Substitutions in a nanobody against an NTF2 family protein from Colwellia

The nanobody covered a broad face of the target formed mostly by neighboring β-strands, with a helix and several loops at its edges. This surface was largely apolar and rich in aromatic side chains, but it also carried scattered acidic and hydroxyl groups and exposed strand backbone. The target was a nuclear transport factor 2 family protein from unclassified Colwellia, and the sequence used may be one domain of it. All structures and all shifts in binding described here came from computation; none was measured in an experiment.

Target sequence: MAIYTPNAHVMSGDKKITSDNLAIKKYWTPNKESQWQLISYTVISEELIIEGNMASDIGYYTGDSQYQEGRKREFNGAYVIVWRKIDGVWLIHLDMWNSSK
Starting nanobody sequence: QVQLQESGGGLVQAGGSLRLSCAASGNIFSNERMGWYRQAPGKEREFVAAILPKGATLYADSVKGRFTISRDNAKNTVYLQMNSLKPEDTAVYYCASLNSGYWGQGTQVTVSS

Computed backbone of the complex, before any changes:
């Protein structure tokens, strides 16, 4: 995707690091939660540091998803996002979260 | 369902200004990372600007000082103020909710010399 560096890392908190661009795109493809739809998403940033060509954003997220207009599921966790500026544009290099469930 | 809808594009002469808006409908995204990207004909989509939690901003070098990203969380709306426009700014501009994976349909900006 246009928002990630060529060699970005995604870590979902299951002790697995996904670094292949096609795998990262596939990881965010809607079909892996096709029965569940996102209805709200809130971010509370704890720390944001921007230094030269890098930015570090650490915080918490919470949201709600819904199964076919029926049951709702709350989800939350903590995140770390590292940005790099490469050739004059900012791209996400590291995208990690740790779900509390 | 979350939908993002851009508006405010159009034709403008070099040196002019435009203000793009990106309204989120359906669900409410509070304080999420939002971004603007653009795609010129025959080119890949490229980063323009992002607004991060607490209002921090990131800009591509090519637009820094000329473009300003901002948001109004009460209206679920993100803005891109584009000043001192150049012909090389001509592109379709897309709004994105970063890491939630939602994109708008795009709005055309054309800067004539």
């Amino acid at each position: 995707m246009a928002i990630y560096t060529p060699n970005a890392h995604v870590m979902s908190g299951d002790k697995k690091i996904t670094s292949d661009n096609l795998a990262i795109k596939k990881y965010w493809t809607p079909n892996k939660e096709s029965q569940w739809q996102l209805i709200s998403y809130t971010v509370i940033s704890e720390e944001l540091i921007i230094e030269g060509n890098m930015a570090s954003d650490i915080g918490y997220y919470t949201g709600d998803s819904q199964y076919q207009e029926g049951r709702k599921r709350e989800f939350n966790g903590a995140y770390v996002i590292v940005w790099r500026k490469i050739d004059g544009v900012w791209l996400i290099h590291l995208d990690m979260w740790n779900s509390s469930k | 369902q979350v939908q993002l809808q851009e508006s405010g594009g159009g034709l403008v002469q070099a040196g002019g200004s435009l203000r793009l808006s990106c309204a989120a409908s359906g669900n409410i995204f509070s304080n999420e990372r939002m971004g603007w990207y653009r795609q010129a004909p025959g080119k890949e989509r490229e980063f323009v600007a992002a607004i991060l939690p607490k209002g921090a901003t990131l800009y591509a070098d090519s637009v820094k000082g000329r473009f300003t990203i901002s948001r109004d969380n009460a209206k679920n709306t993100v803005y891109l103020q584009m000043n001192s426009l150049k012909p090389e700014d001509t592109a379709v501009y897309y709004c994105a909710s970063l890491n939630s994976g939602y994109w708008g349909q795009g709005t055309q900006v054309t800067v004539s010399s």

Residues were numbered sequentially along each chain, not by an antibody scheme. In the starting model, CDR1 of the binder ran beside target strand residues Y41, T42 and V43, where binder N31 hydrogen-bonded to the backbone of V43. CDR2 supplied L52 and L58, which lay against target L48, I50, W83 and W90. At the edge, binder D61 formed a salt bridge with target K85. CDR3 added L98, in contact with target I3 and W83. Each mutant below was compared with the parent sequence, meaning the best design up to that point.

1. The first substitution was S100L, in CDR3. Assuming the binder acquired it, the complex with the target was predicted to be more stable. S100 had made only slight contact with target L38, whereas L100 lay firmly against both L38 and Y41. The likely reason is that a larger, apolar side chain covered more of this apolar and aromatic patch than a small polar serine could. S100L was carried forward into the parent sequence.

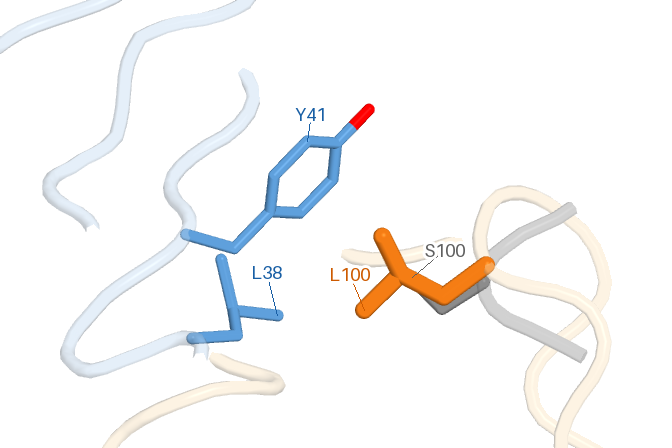
Close-up of S100L, with the old side chain in gray, the new one in orange and target residues L38 and Y41 in blue. In every panel, a dashed line is a polar contact in that particular model; some don't hold up in repeat predictions, and the text doesn't count them.

2. The next mutant carried A50Y, next to CDR2. With this substitution, the binder was predicted to bind the target less avidly. A50 had only grazed target W83; Y50 rested against W83 and hydrogen-bonded to target D57. Binder R33 also gained contact with target Y79, while binder R45 lost its contact with target A2. The new contacts do not explain the decline, although the bulk of tyrosine may have cost more than its hydrogen bond returned. The parent sequence kept A50.

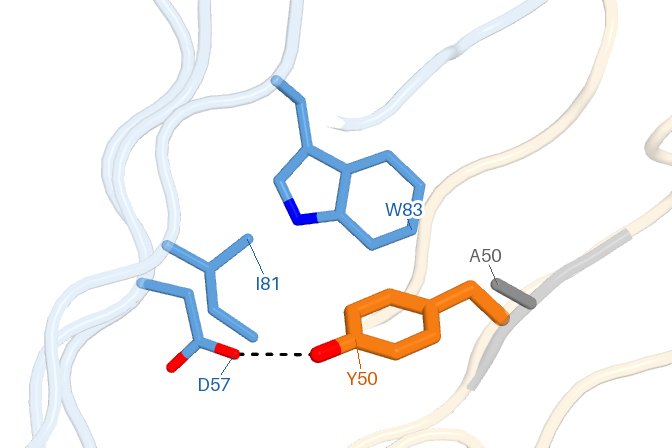
Close-up of A50Y beside target residues D57, I81 and W83.

3. The third mutant tested I28T, in CDR1. On the matter of I28T, predicted binding was essentially unaffected. I28 had brushed target L38, I39, S40 and Y41. T28 instead showed backbone-to-backbone hydrogen bonds with I39 and Y41, while binder V2 and N27 gained contacts with L38 and I39, respectively. These gains may have offset the apolar surface given up with isoleucine. The substitution was not adopted.

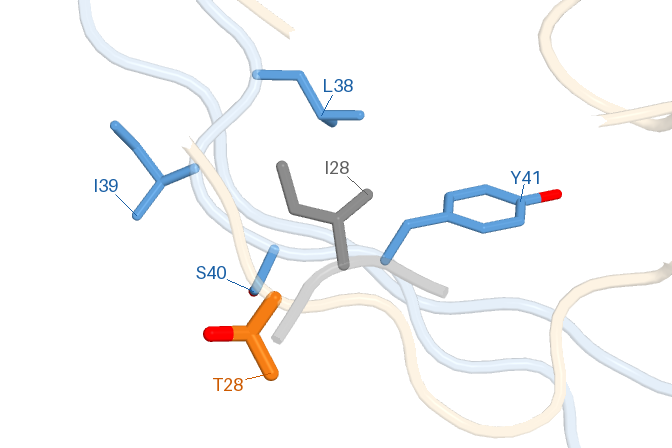
Close-up of I28T beside target residues L38, I39, S40 and Y41.

4. N99D altered a polar residue in CDR3. Predicted affinity after N99D stood about level with that of the parent sequence. N99 had both touched target Y41 and hydrogen-bonded to it; D99 kept the contact but not the bond. Elsewhere, binder R33 gained a hydrogen bond to target Y79, which may have compensated for the loss. N99 was retained.

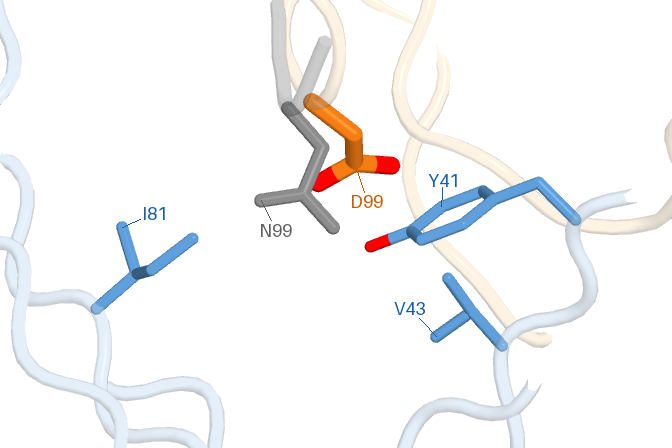
Close-up of N99D beside target residues Y41, V43 and I81.

5. I28L returned to the CDR1 position examined in the third mutant. It was predicted to leave the nanobody a roughly equally good binder. I28 had made light contact with target L38, I39, S40 and Y41, and L28 settled more closely against L38 and S40. Isoleucine and leucine are similar in size and both apolar, so a small difference is unsurprising. The parent sequence again stayed as it was.

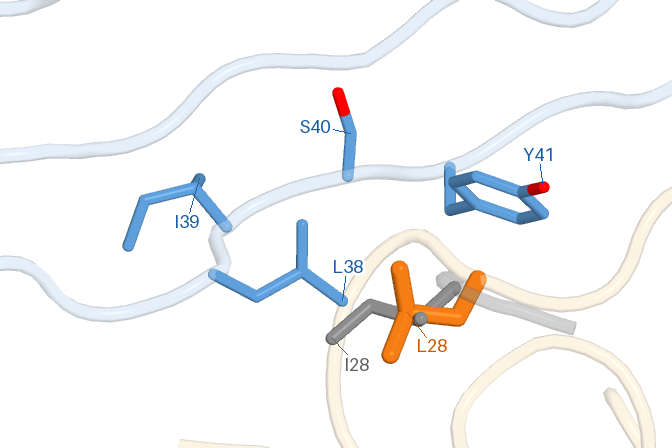
Close-up of I28L beside target residues L38, I39, S40 and Y41.

6. R33V replaced a charged CDR1 residue with a small apolar one. Assuming the binder acquired R33V, the complex was predicted to be much less stable. In the parent sequence, R33 lay against target I81. The mutant gave no reliable binding arrangement, so its contacts could not be compared. Valine has neither the reach nor the positive charge of arginine, and that loss probably mattered near the acidic side chain of target D57. R33 was kept.

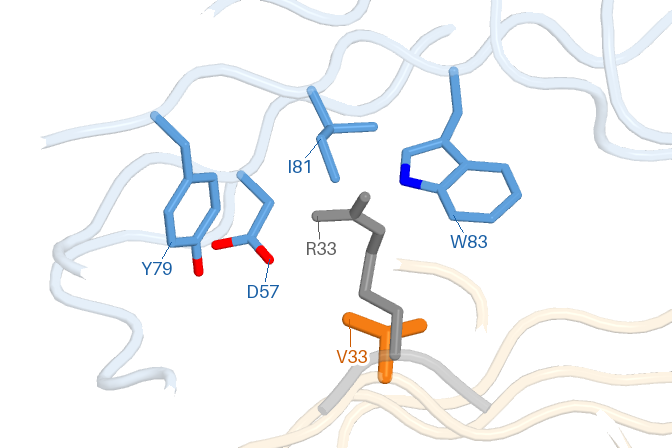
Close-up of R33V beside target residues D57, Y79, I81 and W83.

7. E32A removed a neighboring charge from CDR1. With E32A, the binder was predicted to bind the target more avidly. E32 had only skimmed target Y41 and V43, whereas A32 sat directly against Y41. Binder V2 and I28 also gained contact with target L38, and binder F29 with Y41. Against this, P53 lost target S45, L98 lost target I3, and N99 lost its hydrogen bond to Y41. A plausible reason is that the glutamate had placed a charge with no evident partner beside an apolar and aromatic surface. E32A joined S100L in the parent sequence.

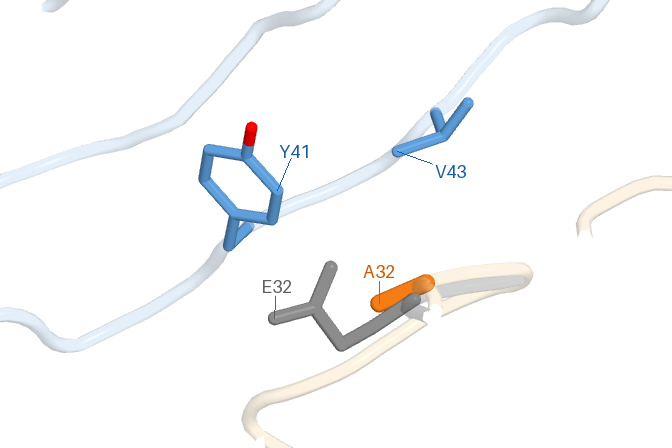
Close-up of E32A beside target residues Y41 and V43.

8. L52W enlarged an apolar CDR2 side chain. On the matter of L52W, predicted binding suffered. L52 had rested against target L48 and W83; W52 kept both and added contact and a hydrogen bond with target D57. CDR1 shifted, however. Binder S30 lost its backbone hydrogen bond with target Y41 and its contact with T42, and F29 moved from Y41 to L38, while N31 gained a backbone hydrogen bond with V43. The larger ring system may have fitted only by disturbing CDR1. L52 was retained.

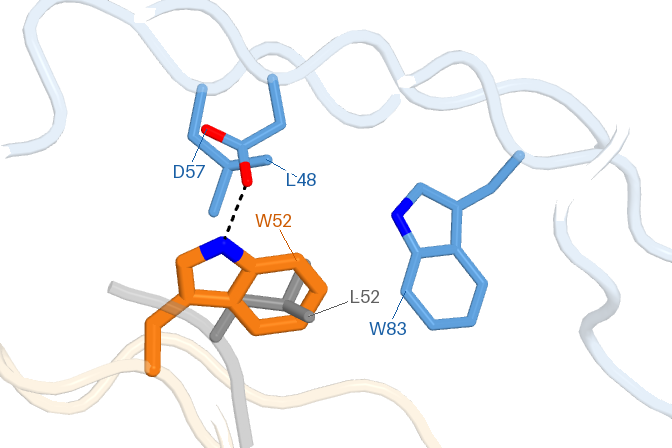
Close-up of L52W beside target residues L48, D57 and W83.

9. L58N made another CDR2 position polar. Predicted affinity after L58N stood far below that of the parent sequence. L58 had been surrounded by target I50, W83 and W90. No dependable arrangement was obtained for the mutant, so nothing can be said about the contacts of N58. Asparagine is polar and poorly suited to such apolar and aromatic surroundings, which probably accounts for the fall. L58 was kept.

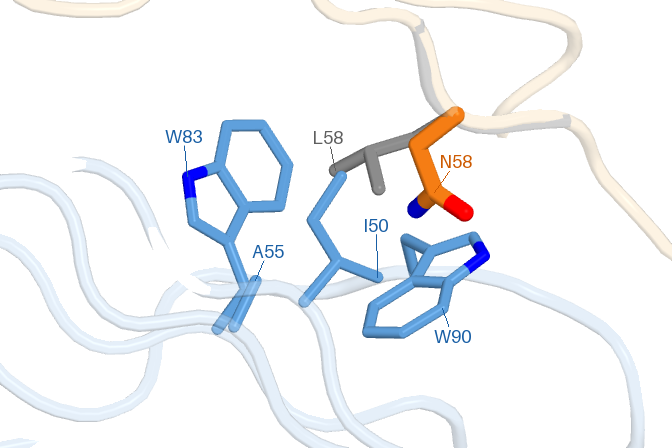
Close-up of L58N, laid onto the pose of the earlier design, beside target residues I50, A55, W83 and W90.

10. P53L exchanged a rigid CDR2 residue for a longer, more flexible one. It was predicted to leave the nanobody a much weaker binder. P53 had touched target V43 and D57; L53 reached V43, I44 and S45 instead. Meanwhile, binder N31 lost its hydrogen bond to the backbone of V43, and A32 lost its contact with target Y41. The bulkier side chain may have displaced the adjoining part of CDR1. P53 stayed in place.

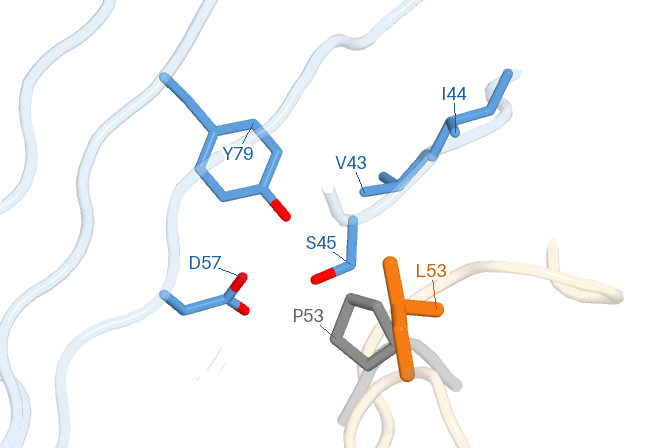
Close-up of P53L beside target residues V43, I44, S45, D57 and Y79.

11. R33P revisited the arginine in CDR1. Assuming the binder acquired R33P, the complex was predicted to be less stable. In the current parent sequence, R33 formed a salt bridge with target D57, hydrogen-bonded to target Y79 and lay against Y79 and I81. P33 made only marginal contact with V43. N99 also exchanged its hydrogen bond with target D95 for one with Y41. Proline cannot replace the charge of arginine, the probable source of the loss. R33 was retained.

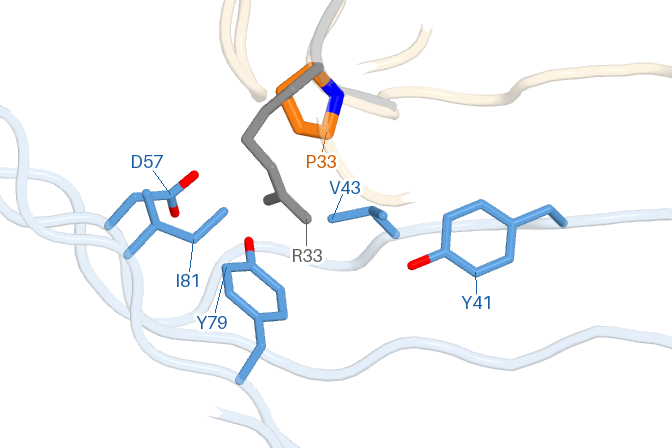
Close-up of R33P beside target residues Y41, V43, D57, Y79 and I81.

12. Y102I changed an aromatic residue in CDR3. With Y102I, the binder was predicted to bind the target less avidly. Y102 had covered target P30 and L38, but I102 held no lasting contact with the target. Binder I28 also lost L38, I39 and S40, despite gains by N27, P53 and L98 elsewhere. Isoleucine is apolar but lacks the broad ring of tyrosine, which may have been needed to span this patch. Y102 was kept.

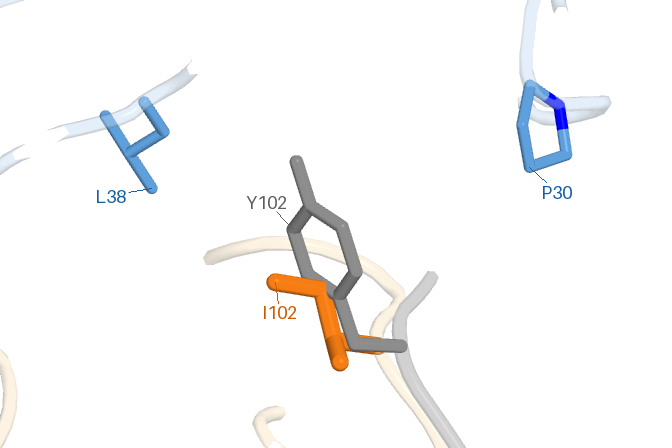
Close-up of Y102I beside target residues P30 and L38.

13. Y102D placed a charge at the same CDR3 position. On the matter of Y102D, predicted binding suffered. The contacts of Y102 with target P30 and L38 disappeared, and D102 formed no stable replacement. Binder V2 and I28 also let go of L38, and R33 lost its hydrogen bond to Y79. A small, charged side chain would be expected to suit this apolar patch poorly. The parent sequence was unchanged.

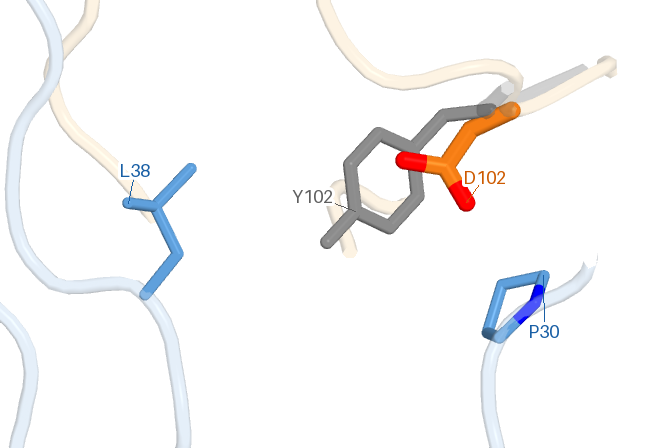
Close-up of Y102D beside target residues P30 and L38.

14. R33L placed a longer apolar side chain at the CDR1 arginine position. Predicted affinity after R33L stood below that of the parent sequence. The salt bridge with target D57 and the hydrogen bond to Y79 were lost, and L33 turned to target W83. Binder Y37 and R45 also lost contact with target A2. Leucine supplied apolar bulk but no charge to pair with D57, which probably explains the decline. R33 remained.

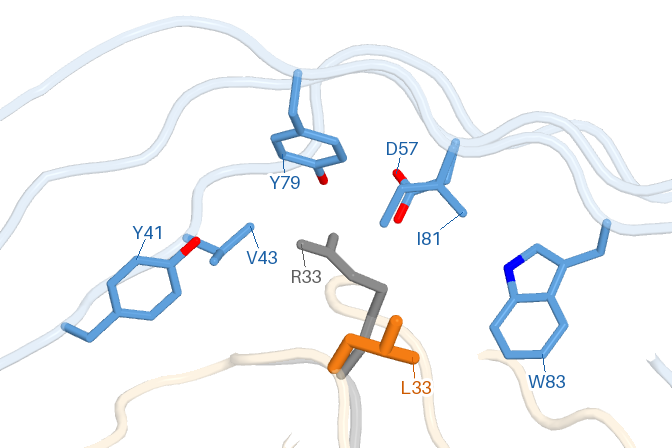
Close-up of R33L beside target residues Y41, V43, D57, Y79, I81 and W83.

15. N31M replaced a polar CDR1 side chain with a flexible apolar one. It was predicted to leave the nanobody a weaker binder. N31 had hydrogen-bonded to the backbone of target V43 and rested against that residue; M31 found no persistent contact. Binder F29 and A32 also lost target Y41. Methionine cannot form the side-chain hydrogen bond that asparagine had made, a likely part of the loss. N31 was kept.

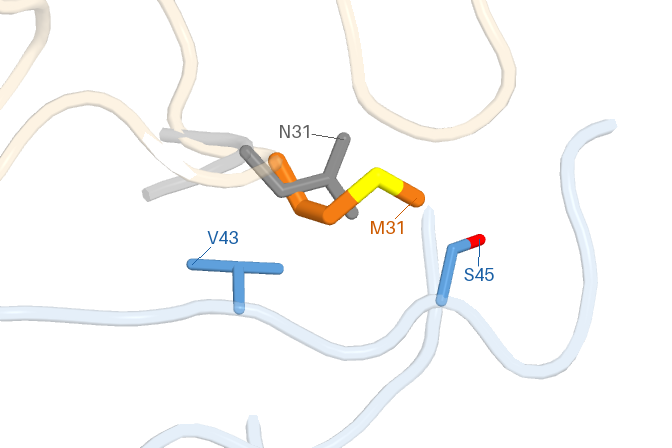
Close-up of N31M beside target residues V43 and S45.

16. L100T changed the CDR3 residue introduced by the first mutant. Assuming the binder acquired L100T, the complex was predicted to be less stable. T100 still touched target Y41 and also met L38, so its own contacts do not explain the result. Elsewhere, R33 lost its hydrogen bond to target Y79 and N99 its hydrogen bond to target D95. Threonine's smaller apolar surface may also have contributed. L100 was retained.

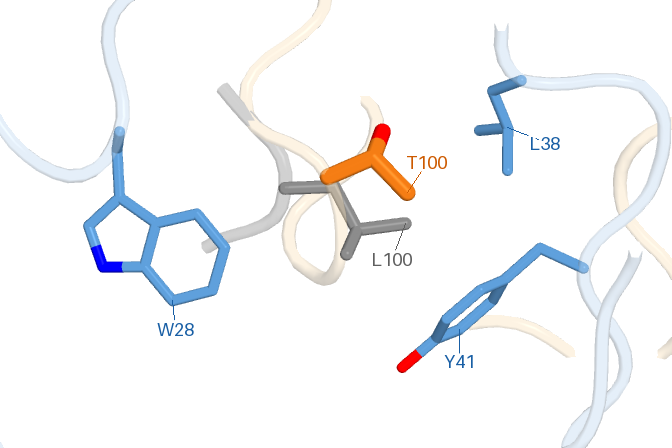
Close-up of L100T beside target residues W28, L38 and Y41.

17. K54G removed a long side chain from CDR2. With K54G, the binder was predicted to bind the target about as well as before. K54 had rested against target S45, and G54 scarcely reached it; binder N31 also lost its packing against V43. Since K54 had no charged partner here, its side chain probably contributed little. The substitution was not adopted.

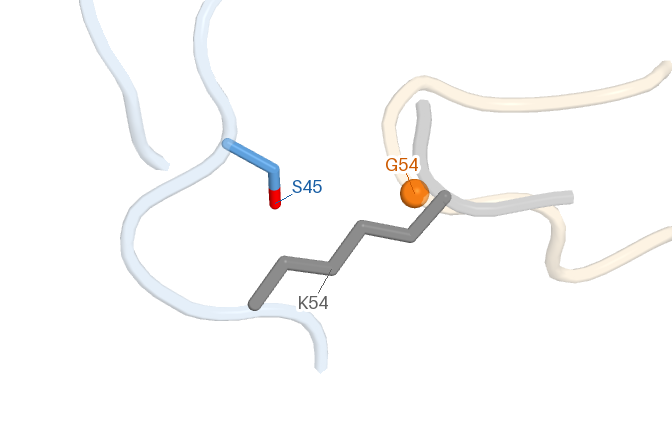
Close-up of K54G beside target residue S45.

18. N31W put a large aromatic side chain at the CDR1 asparagine position. On the matter of N31W, predicted binding suffered. The hydrogen bond to the backbone of target V43 was lost, and W31 settled into no steady contact. Binder I28, F29 and S30 also lost contacts with target L38, Y41 and T42, respectively. Tryptophan was probably too bulky for the place asparagine had occupied. The parent sequence therefore kept N31.

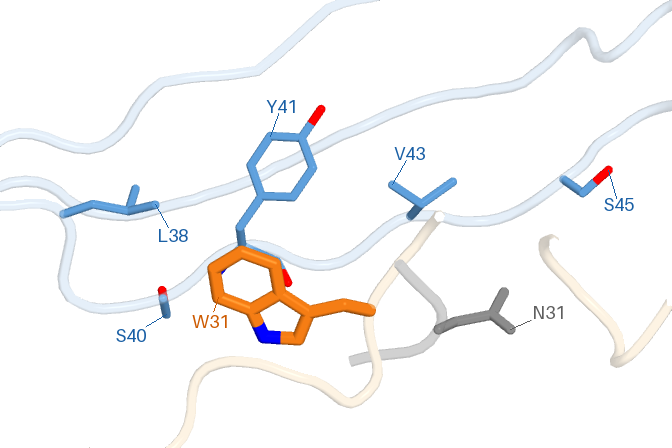
Close-up of N31W beside target residues L38, S40, Y41, V43 and S45.

The best design overall was the S100L/E32A mutant, predicted to be a far stronger binder than the starting nanobody.

Final nanobody sequence: QVQLQESGGGLVQAGGSLRLSCAASGNIFSNARMGWYRQAPGKEREFVAAILPKGATLYADSVKGRFTISRDNAKNTVYLQMNSLKPEDTAVYYCASLNLGYWGQGTQVTVSS

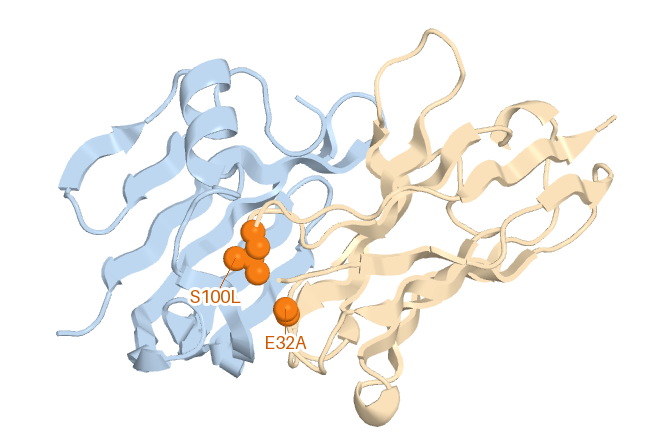
The whole final complex, with the target in pale blue, the binder in pale orange and the side chains that differ from the start as orange spheres.

What this target wanted from a binder

The predictions favored apolar side chains where the nanobody met the apolar and aromatic parts of the target. At position 100, leucine was preferred to both serine and threonine beside target Y41 and L38. At 58, leucine was strongly preferred to asparagine among I50, W83 and W90. At 52, leucine was preferred to tryptophan, so greater size was not a benefit in itself. At 102, tyrosine was preferred to isoleucine and aspartate next to P30 and L38, which suggests that an aromatic ring suited that patch.

Polar groups were favored where they had a definite partner. Arginine at 33 could pair with target D57 and Y79, and valine, leucine and proline were all predicted to be worse. Asparagine at 31 could bond to the backbone of V43, which neither methionine nor tryptophan did. At 32, by contrast, small alanine was favored over a glutamate with no clear partner.

Compact residues were favored at 50 and 53, where alanine outranked tyrosine and proline outranked leucine. Positions 28, 54 and 99 tolerated the changes tried, so they appear less demanding. The contacts of binder F47, Y59 and D61 with target V89, W90, K85 and G88 also seem worth keeping, but no substitution tested them. Overall, the predictions advised against unpaired charge on the apolar patches, polar residues at 58, loss of the arginine at 33, and added bulk that might disturb CDR1, even when it brought new contacts.